Redesigning a minibinder for a bacterial nucleotidyltransferase domain

The target is a bacterial nucleotidyltransferase domain-containing protein.

Target sequence: MALEAPIDIDPRDWADVLRILREQMPGLEVWAFGSHARRAAKPYSDLDLALRTRQPLTLAQLASITDAFETSDLSIRVDVVDWAATSEAFRRIIERDRVVVQAAA

Starting binder sequence: RHFFMSDIQKRVINYLQNGDPVAALIYYRDEFDAFLKDAHERLTGEKAGELSDDDKIDILIKYLKFEHLGSQMESFISQ

Co-folded model of the target and the binder:
């Protein structure tokens, strides 16, 4: 198990999230937001991730990362938001509580 | 399912869309809560109970994720 997670998440799940992000979105900055980032997650809470893309994801890219999370052994559901394709209103909500979980390279 | 939109609900949605959710929570609480409870029921199929502030933020995020997905799918279809 690597470093302690910067969000409220089971350490085993955290390791899998990091692995998937490194494989699917190498070098891309990724933020957690929502209840895990606020440390207010419930057992059924989704993990919300914002992918800090500069260009909207293609359908193939979105399908690939969605499938990677869905086929994993994670105990929680992971939802990704494509920052380049999101609204200004949603961006303000994301930024409010954001925690960097993958740094840009 | 269709929402019947009051002027106050339109203002709450406008604050959300312009990134001012704190103003919506403060000034239009009853209409904001009603909108969030209805959105919760639409997204989950279950009626909401009493909502803490964290519950309200979580429902708002679920609503915005639903809008985001819809916009993405429209973009992909129109290619």
């Amino acid at each position: 198990m690597a470093l302690e997670a910067p969000i409220d998440i089971d350490p085993r799940d955290w390791a899998d999230v990091l692995r998937i992000l490194r494989e699917q979105m190498p070098g891309l900055e990724v933020w957690a937001f929502g209840s895990h980032a606020r440390r207010a997650a419930k057992p059924y809470s989704d993990l919300d991730l914002a992918l800090r893309t500069r260009q909207p994801l293609t359908l193939a890219q979105l399908a690939s990362i969605t499938d990677a999370f869905e086929t994993s052994d994670l105990s929680i559901r992971v939802d990704v938001v494509d920052w380049a394709a999101t609204s200004e209103a949603f961006r303000r909500i994301i930024e409010r509580d954001r925690v960097v979980v993958q740094a840009a390279a | 399912r269709h929402f019947f939109m009051s002027d106050i609900q339109k203002r709450v949605i406008n604050y959300l869309q312009n990134g001012d959710p704190v103003a919506a929570l403060i000034y239009y609480r009853d209409e904001f809560d009603a909108f969030l409870k209805d959105a919760h029921e639409r997204l989950t199929g279950e009626k909401a109970g009493e909502l803490s502030d964290d519950d309200k933020i979580d429902i708002l995020i679920k609503y915005l994720k639903f809008e985001h997905l819809g916009s993405q799918m429209e973009s992909f279809i129109s290619q």

All the structures and binding effects described here come from computer prediction, not from experiments.

What happens with phenylalanine in place of the binder's His68, alanine in place of Gln72 and glutamate in place of Phe76?

Result: Predicted affinity is much lower than for the starting design, and the mutant has no reliable docked position. All these sites lie on the binder's fourth helix. His68 normally hydrogen-bonds to the backbone of target Asp82, which phenylalanine cannot do. Glutamate brings a charge to where Phe76 rests on target Thr58, Leu59 and Leu62. Either could matter more than shortening Gln72, which only grazes the target.

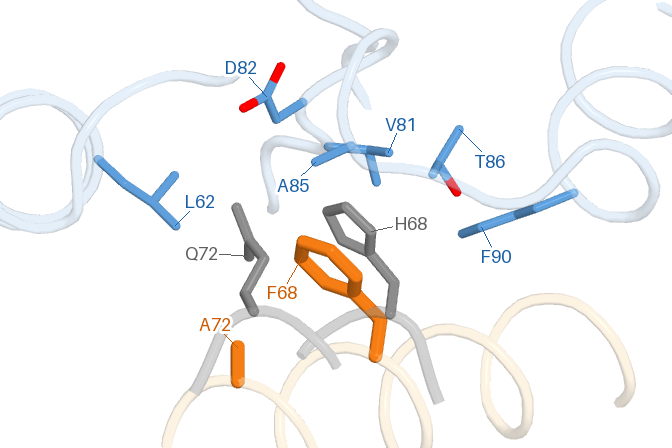
Phenylalanine in place of His68 and alanine in place of Gln72 near target Leu62, Val81, Asp82 and Phe90, with old side chains gray, new ones orange and target residues blue. Dashes in these pictures mark polar contacts in a single prediction; the text follows the consensus of the predictions, so the two can differ.

How does the binder fare with leucine in place of Ile57, valine in place of Ile61 and arginine in place of Lys65?

Result: These conservative substitutions give a far lower predicted affinity and an uncertain binding mode. In the starting design, Ile57 leans on target Arg38, Ile61 on target Phe33 and Ile93, and Lys65 forms salt bridges with target Asp46, Asp48 and Asp79. Valine may leave a gap, and arginine's broad tip may fit poorly among the aspartates despite keeping the charge.

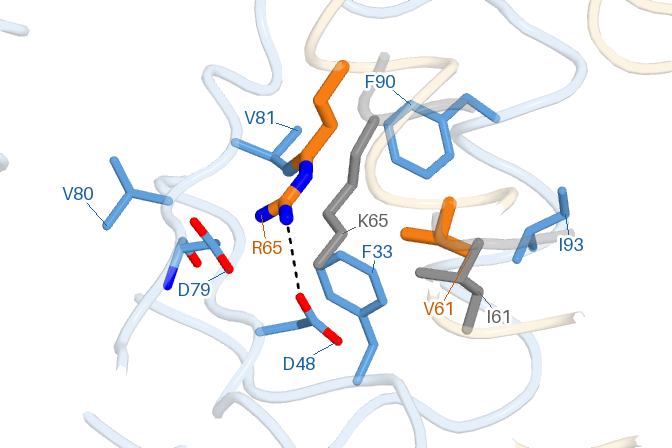
Arginine in place of Lys65 and valine in place of Ile61, with target Phe33, Asp48, Asp79 and Ile93.

What about tyrosine in place of Pro21 and methionine in place of Ile61?

Result: Predicted affinity is much lower, with no convincing complex. Pro21, on the binder's second helix, and Ile61 both originally touch target Ile93. Tyrosine is far bulkier than proline and methionine is more flexible than isoleucine, so the pair may spoil a close fit.

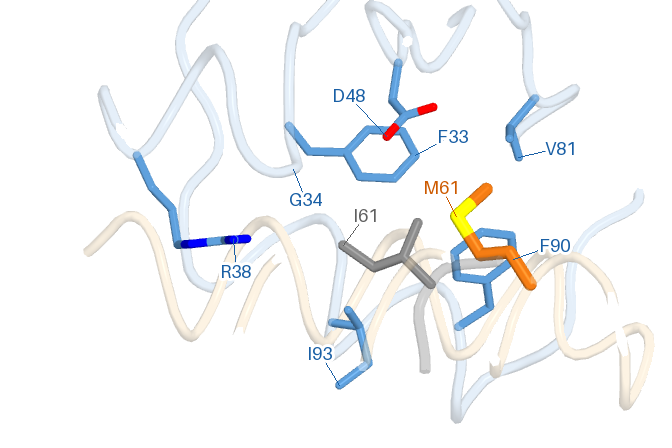
Methionine in place of Ile61, overlaid on the earlier design's pose, near target Phe33, Val81, Phe90 and Ile93.

What comes of phenylalanine in place of Leu64 and aspartate in place of Phe76?

Result: The mutant's predicted affinity is lower, and its placement is unresolved. Leu64 lies against target Phe90, a reasonable neighbor for another aromatic ring. Aspartate, however, is short and charged, a poor chemical match for the target leucines under Phe76. That makes it the likelier culprit, though the substitutions are not separated.

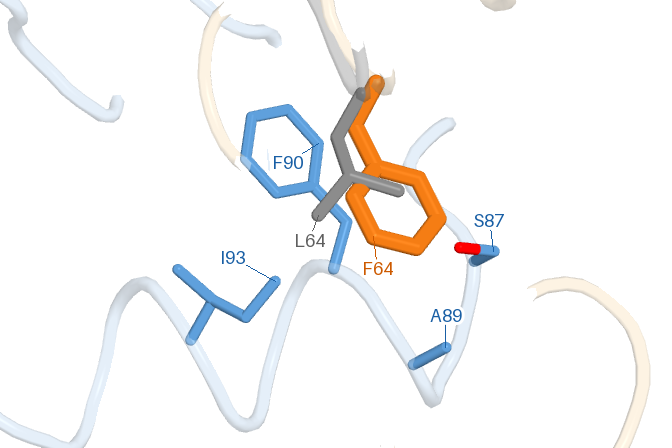
Phenylalanine in place of Leu64, beside target Ser87, Ala89, Phe90 and Ile93.

And if phenylalanine in place of Leu64 comes with threonine in place of Asp55?

Result: This pairing leaves predicted affinity far lower. Neutral threonine cannot keep the salt bridge from binder Asp55 to target Lys42, which may contribute. With no trustworthy model of the complex, the part played by the new ring is unknown.

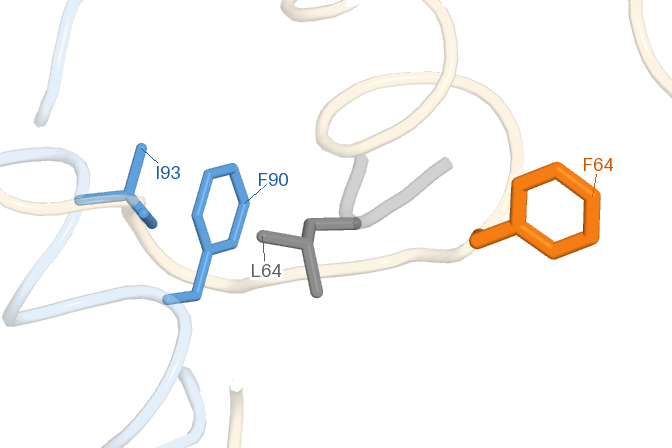
Phenylalanine in place of Leu64, overlaid on the earlier design's pose, with target Phe90 and Ile93.

What is the effect of arginine in place of Gln17 and tyrosine in place of Phe76?

Result: Predicted affinity is lower, and the docking is uncertain. Gln17, on the binder's first helix, only brushes target Ala89. Tyrosine keeps the ring of Phe76 but adds a hydroxyl, which might lack a partner near target Leu59 and Leu62. The original contacts do not settle which change is responsible.

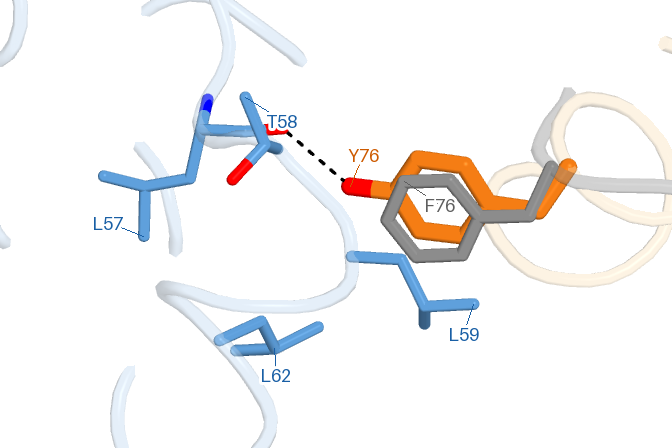
Tyrosine in place of Phe76, near target Leu57, Thr58, Leu59 and Leu62.

How do tyrosine in place of Asp55, glutamine in place of Ile61 and arginine in place of Leu64 affect things?

Result: Together they yield a much lower predicted affinity, without a dependable binding position. The charge that pairs with target Lys42 is gone, and polar groups replace the hydrocarbon facing target Phe33, Phe90 and Ile93. Burying such groups is usually costly, because they give up water without gaining hydrogen bonds.

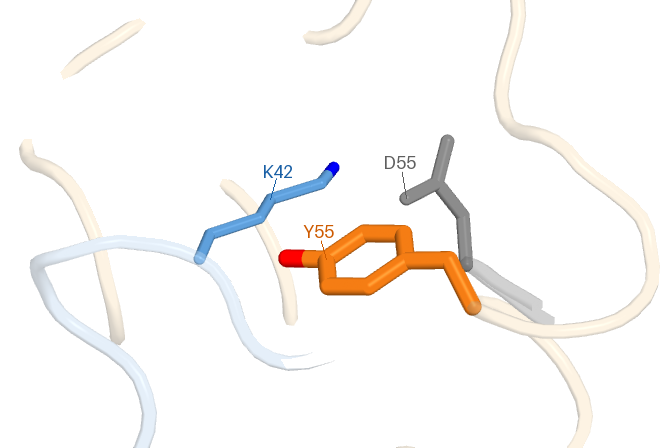
Tyrosine in place of Asp55, overlaid on the earlier design's pose, with target Lys42.

What follows from isoleucine in place of Leu64 and leucine in place of Phe76?

Result: Predicted affinity is far lower, and no clear complex emerges. Both sites stay hydrophobic, so shape may be the issue. Isoleucine branches closer to the backbone and may meet target Phe90 less well, while leucine offers target Leu59 and Leu62 less surface than a ring does.

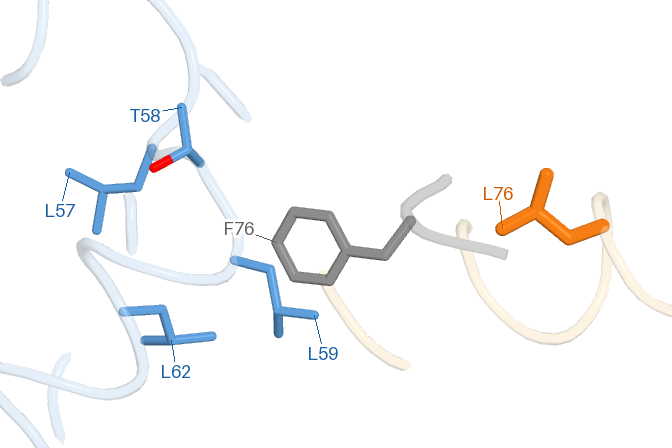
Leucine in place of Phe76, overlaid on the earlier design's pose, with target Thr58, Leu59 and Leu62.

What happens with lysine in place of Gln17, glutamate in place of Arg42 and valine in place of Leu60?

Result: Predicted affinity is higher, and this mutant replaces the starting sequence as the best design so far, with all three substitutions carried forward. The contacts offer little explanation. Lys17 skims target Ala89 as glutamine did, binder position 42 on the third helix has no lasting contact either way, and Val60 touches target Ile93 more lightly than leucine did.

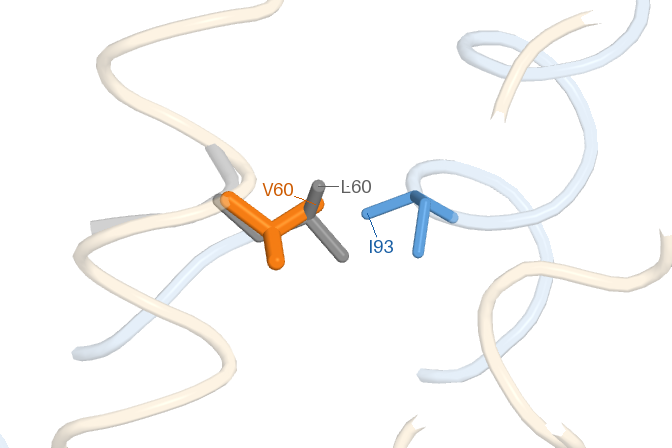
Valine in place of Leu60, next to target Ile93.

How does this design respond to phenylalanine in place of Ile61 and tryptophan in place of Leu64?

Result: Its predicted affinity is much lower, and the binder cannot be placed reliably. These positions sit a helical turn apart, facing target Phe33, Phe90 and Ile93. Aromatic rings suit that surface chemically, but enlarging both side chains at once may overfill the space.

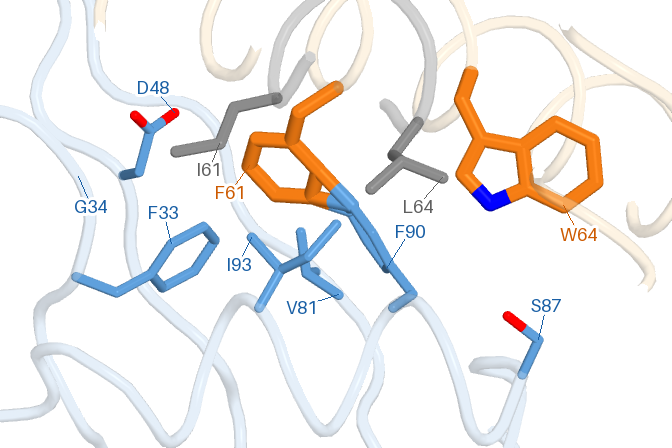
Phenylalanine in place of Ile61 and tryptophan in place of Leu64, among target Phe33, Val81, Phe90 and Ile93.

What about alanine in place of Asp54 and glutamate in place of Asp55?

Result: Far lower predicted affinity follows, along with an unresolved binding mode. Alanine removes the salt bridge from Asp54 to target Arg38. Glutamate keeps the charge that attracts target Lys42 but holds it farther out, so both charge and reach may matter here.

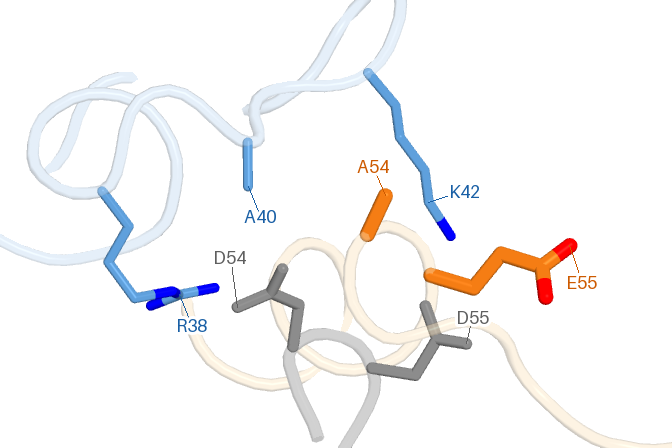
Alanine in place of Asp54 and glutamate in place of Asp55, overlaid on the earlier design's pose, with target Arg38, Ala40 and Lys42.

What comes of aspartate in place of Leu16 and glutamate in place of Leu64?

Result: Predicted affinity is much lower, with no credible docking. Glutamate puts a negative charge where leucine meets the nonpolar ring of target Phe90. Leu16 hardly reaches target Ala89, but aspartate favors helices poorly and could unsettle the binder's own fold.

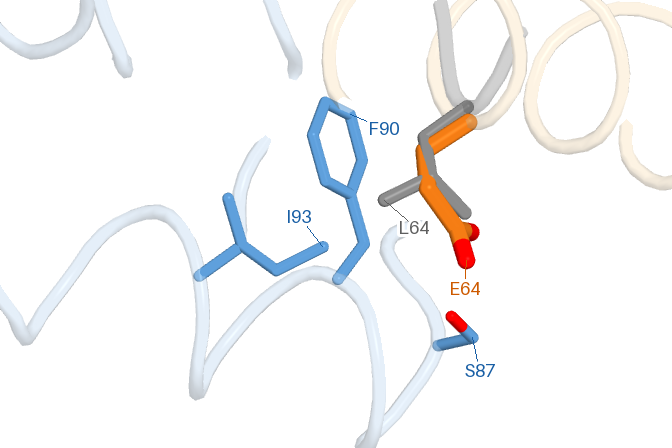
Glutamate in place of Leu64, near target Ser87, Phe90 and Ile93.

What is the effect of lysine in place of Arg11 and phenylalanine in place of Leu64?

Result: Predicted affinity is much higher, and both substitutions join the best design so far. Where leucine rested on target Phe90, Phe64 also reaches Ala89 and Ile93. Binder Pro21 gains contact with target Arg92, while His68 loses contact with target Thr86. Position 11 stays clear of the target, so fuller packing by the ring is the likely, though unisolated, explanation.

The earlier Phe64 mutants also gave up Phe76 or Asp55 and lacked Lys17, Glu42 and Val60. The ring's value may depend on that context.

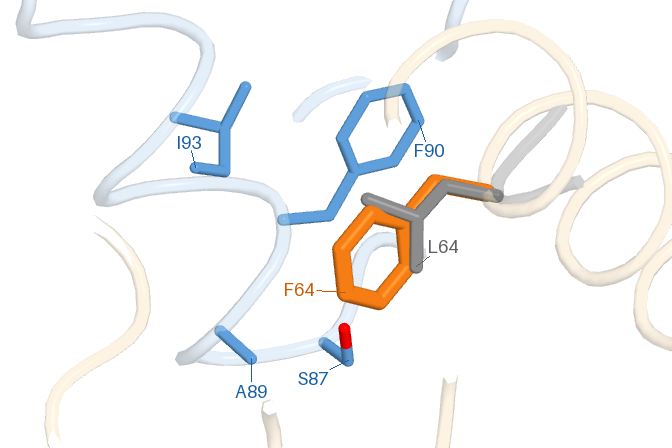
Phenylalanine in place of Leu64, with target Ser87, Ala89, Phe90 and Ile93.

How does the binder fare with lysine in place of Tyr27, alanine in place of Ile57 and isoleucine in place of Tyr63?

Result: Against the best design so far, predicted affinity is far lower. Ile57 lies along target Arg38 and Arg96, whereas alanine only grazes Arg38. Binder Asp20 loses its salt bridge to target Arg92, Pro21 leaves target Ala89 and Val22 leaves Arg92, although His68 regains target Thr86. Neither tyrosine has a steady target contact, so any effect of replacing them is probably indirect.

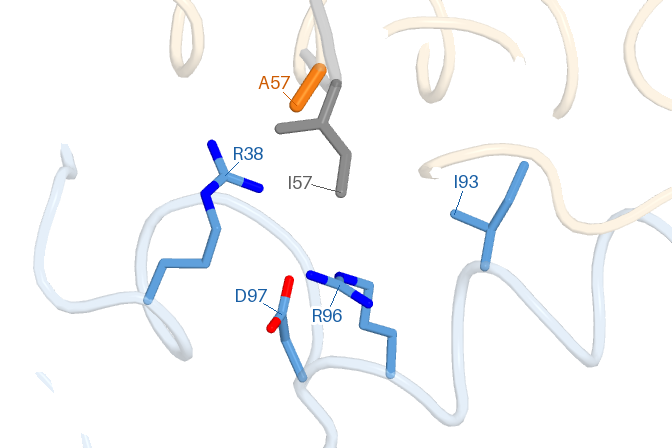
Alanine in place of Ile57, near target Arg38, Ile93, Arg96 and Asp97.

What happens with glutamate in place of Lys10 and alanine in place of Met73?

Result: The mutant has a much lower predicted affinity. Binder position 10 makes no steady contact before or after. Alanine gives up methionine's faint touch on target Leu62, and Pro21 slips off target Ala89. These small losses do not readily explain so large a change.

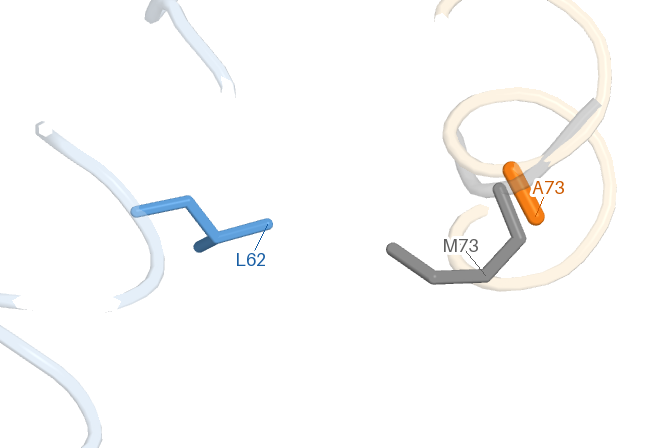
Alanine in place of Met73, beside target Leu62.

What if alanine in place of Ile57 and isoleucine in place of Tyr63 come with tyrosine in place of His40?

Result: Predicted affinity is about unchanged, and the substitutions are not kept. Ala57 only brushes target Arg38 and Arg96, and Phe64 loses target Ile93, but binder Leu25 picks up Ile93 and Asp54 meets target Ala40. Binder positions 40 and 63 stay off the target. Ala57 and Ile63 can thus be tolerated, which hints that their earlier companion, lysine in place of Tyr27, does the harm, unless Tyr40 compensates here.

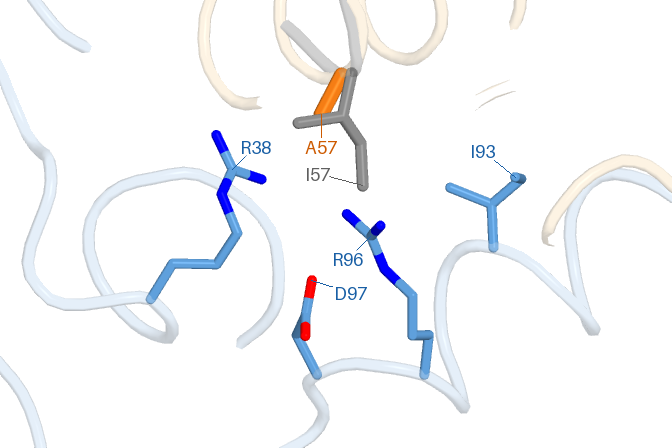
Alanine in place of Ile57, with target Arg38, Ile93, Arg96 and Asp97.

What follows from phenylalanine in place of Lys17, proline in place of Asp54 and histidine in place of Phe76?

Result: Predicted affinity is far lower, and the arrangement of the complex is uncertain. Proline cannot keep the salt bridge to target Arg38, and histidine offers target Leu59 and Leu62 a smaller, more polar ring. Lys17 only skims target Ser87 and Ala89, so its replacement is harder to judge.

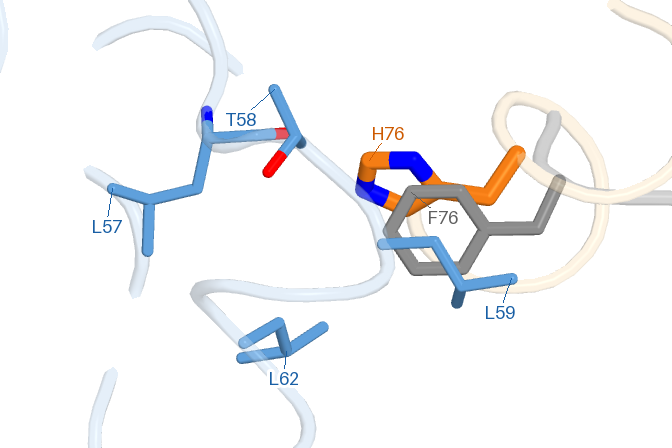
Histidine in place of Phe76, near target Leu57, Thr58, Leu59 and Leu62.

What about lysine in place of Asn18 and tyrosine in place of His40?

Result: A much lower predicted affinity comes with no reliable docked position. Neither original binder residue touches the target steadily, so the contacts give no explanation. Tyr40 is tolerated in another combination, which casts some suspicion on Lys18.

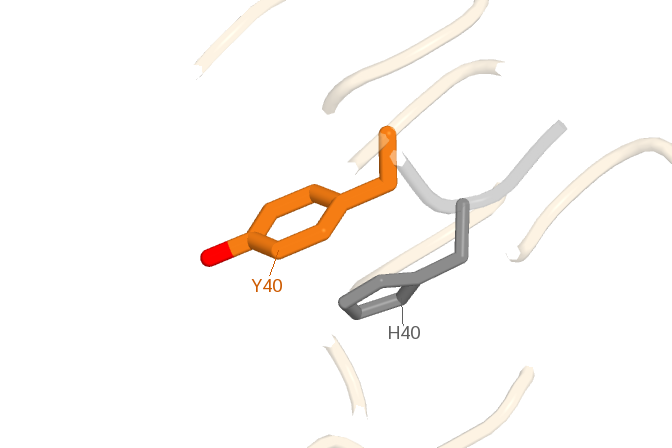
Tyrosine in place of His40, overlaid on the earlier design's pose, with no target residue close enough to draw.

The best design overall carries Lys11, Lys17, Glu42, Val60 and Phe64. Its predicted affinity is much higher than the starting design's, and its interface is modelled with confidence.

Final binder sequence: RHFFMSDIQKKVINYLKNGDPVAALIYYRDEFDAFLKDAHEELTGEKAGELSDDDKIDIVIKYFKFEHLGSQMESFISQ

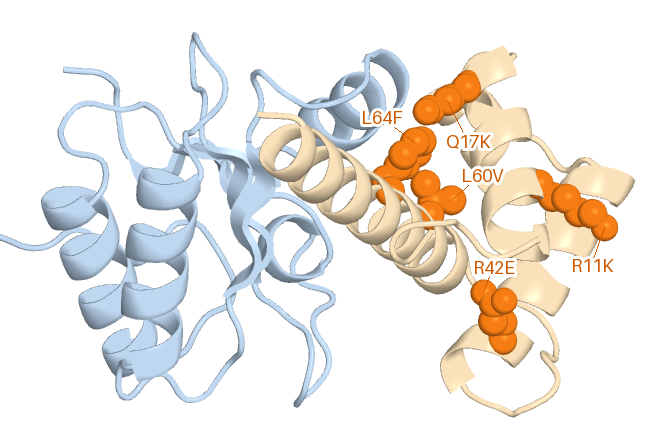
The whole final complex, with the target pale blue, the binder pale orange and side chains that differ from the start as orange spheres.

The predictions favor a binder whose fourth helix lays well-fitted hydrophobic side chains on target Phe33, Ala89, Phe90 and Ile93: a small valine at 60, isoleucine at 61 and phenylalanine at 64. Farther along, they favor Phe76 on target Thr58, Leu59 and Leu62, and His68 for its combination of packing and a hydrogen bond to the backbone of target Asp82.

Around this core, the favored charges complement the target. Binder Asp54 and Asp58 pair with target Arg38, Asp55 with target Lys42, and Lys65 with target Asp46, Asp48 and Asp79. Binder Asp20 pairs with target Arg92, while Pro21 and Val22 add nonpolar contact along that target helix. Ile57 lies against target Arg38 and Arg96, though alanine there is tolerated in one combination.

The predictions disfavor mutants that put charge at binder position 64 or 76, enlarge 61 and 64 together, or give up the acids at 54 and 55. Every mutant that alters Ile61 or Phe76 has lower predicted affinity, even with similar side chains. Because the substitutions always come in groups, these are lessons about combinations, and even positions away from the target should not be assumed free to change.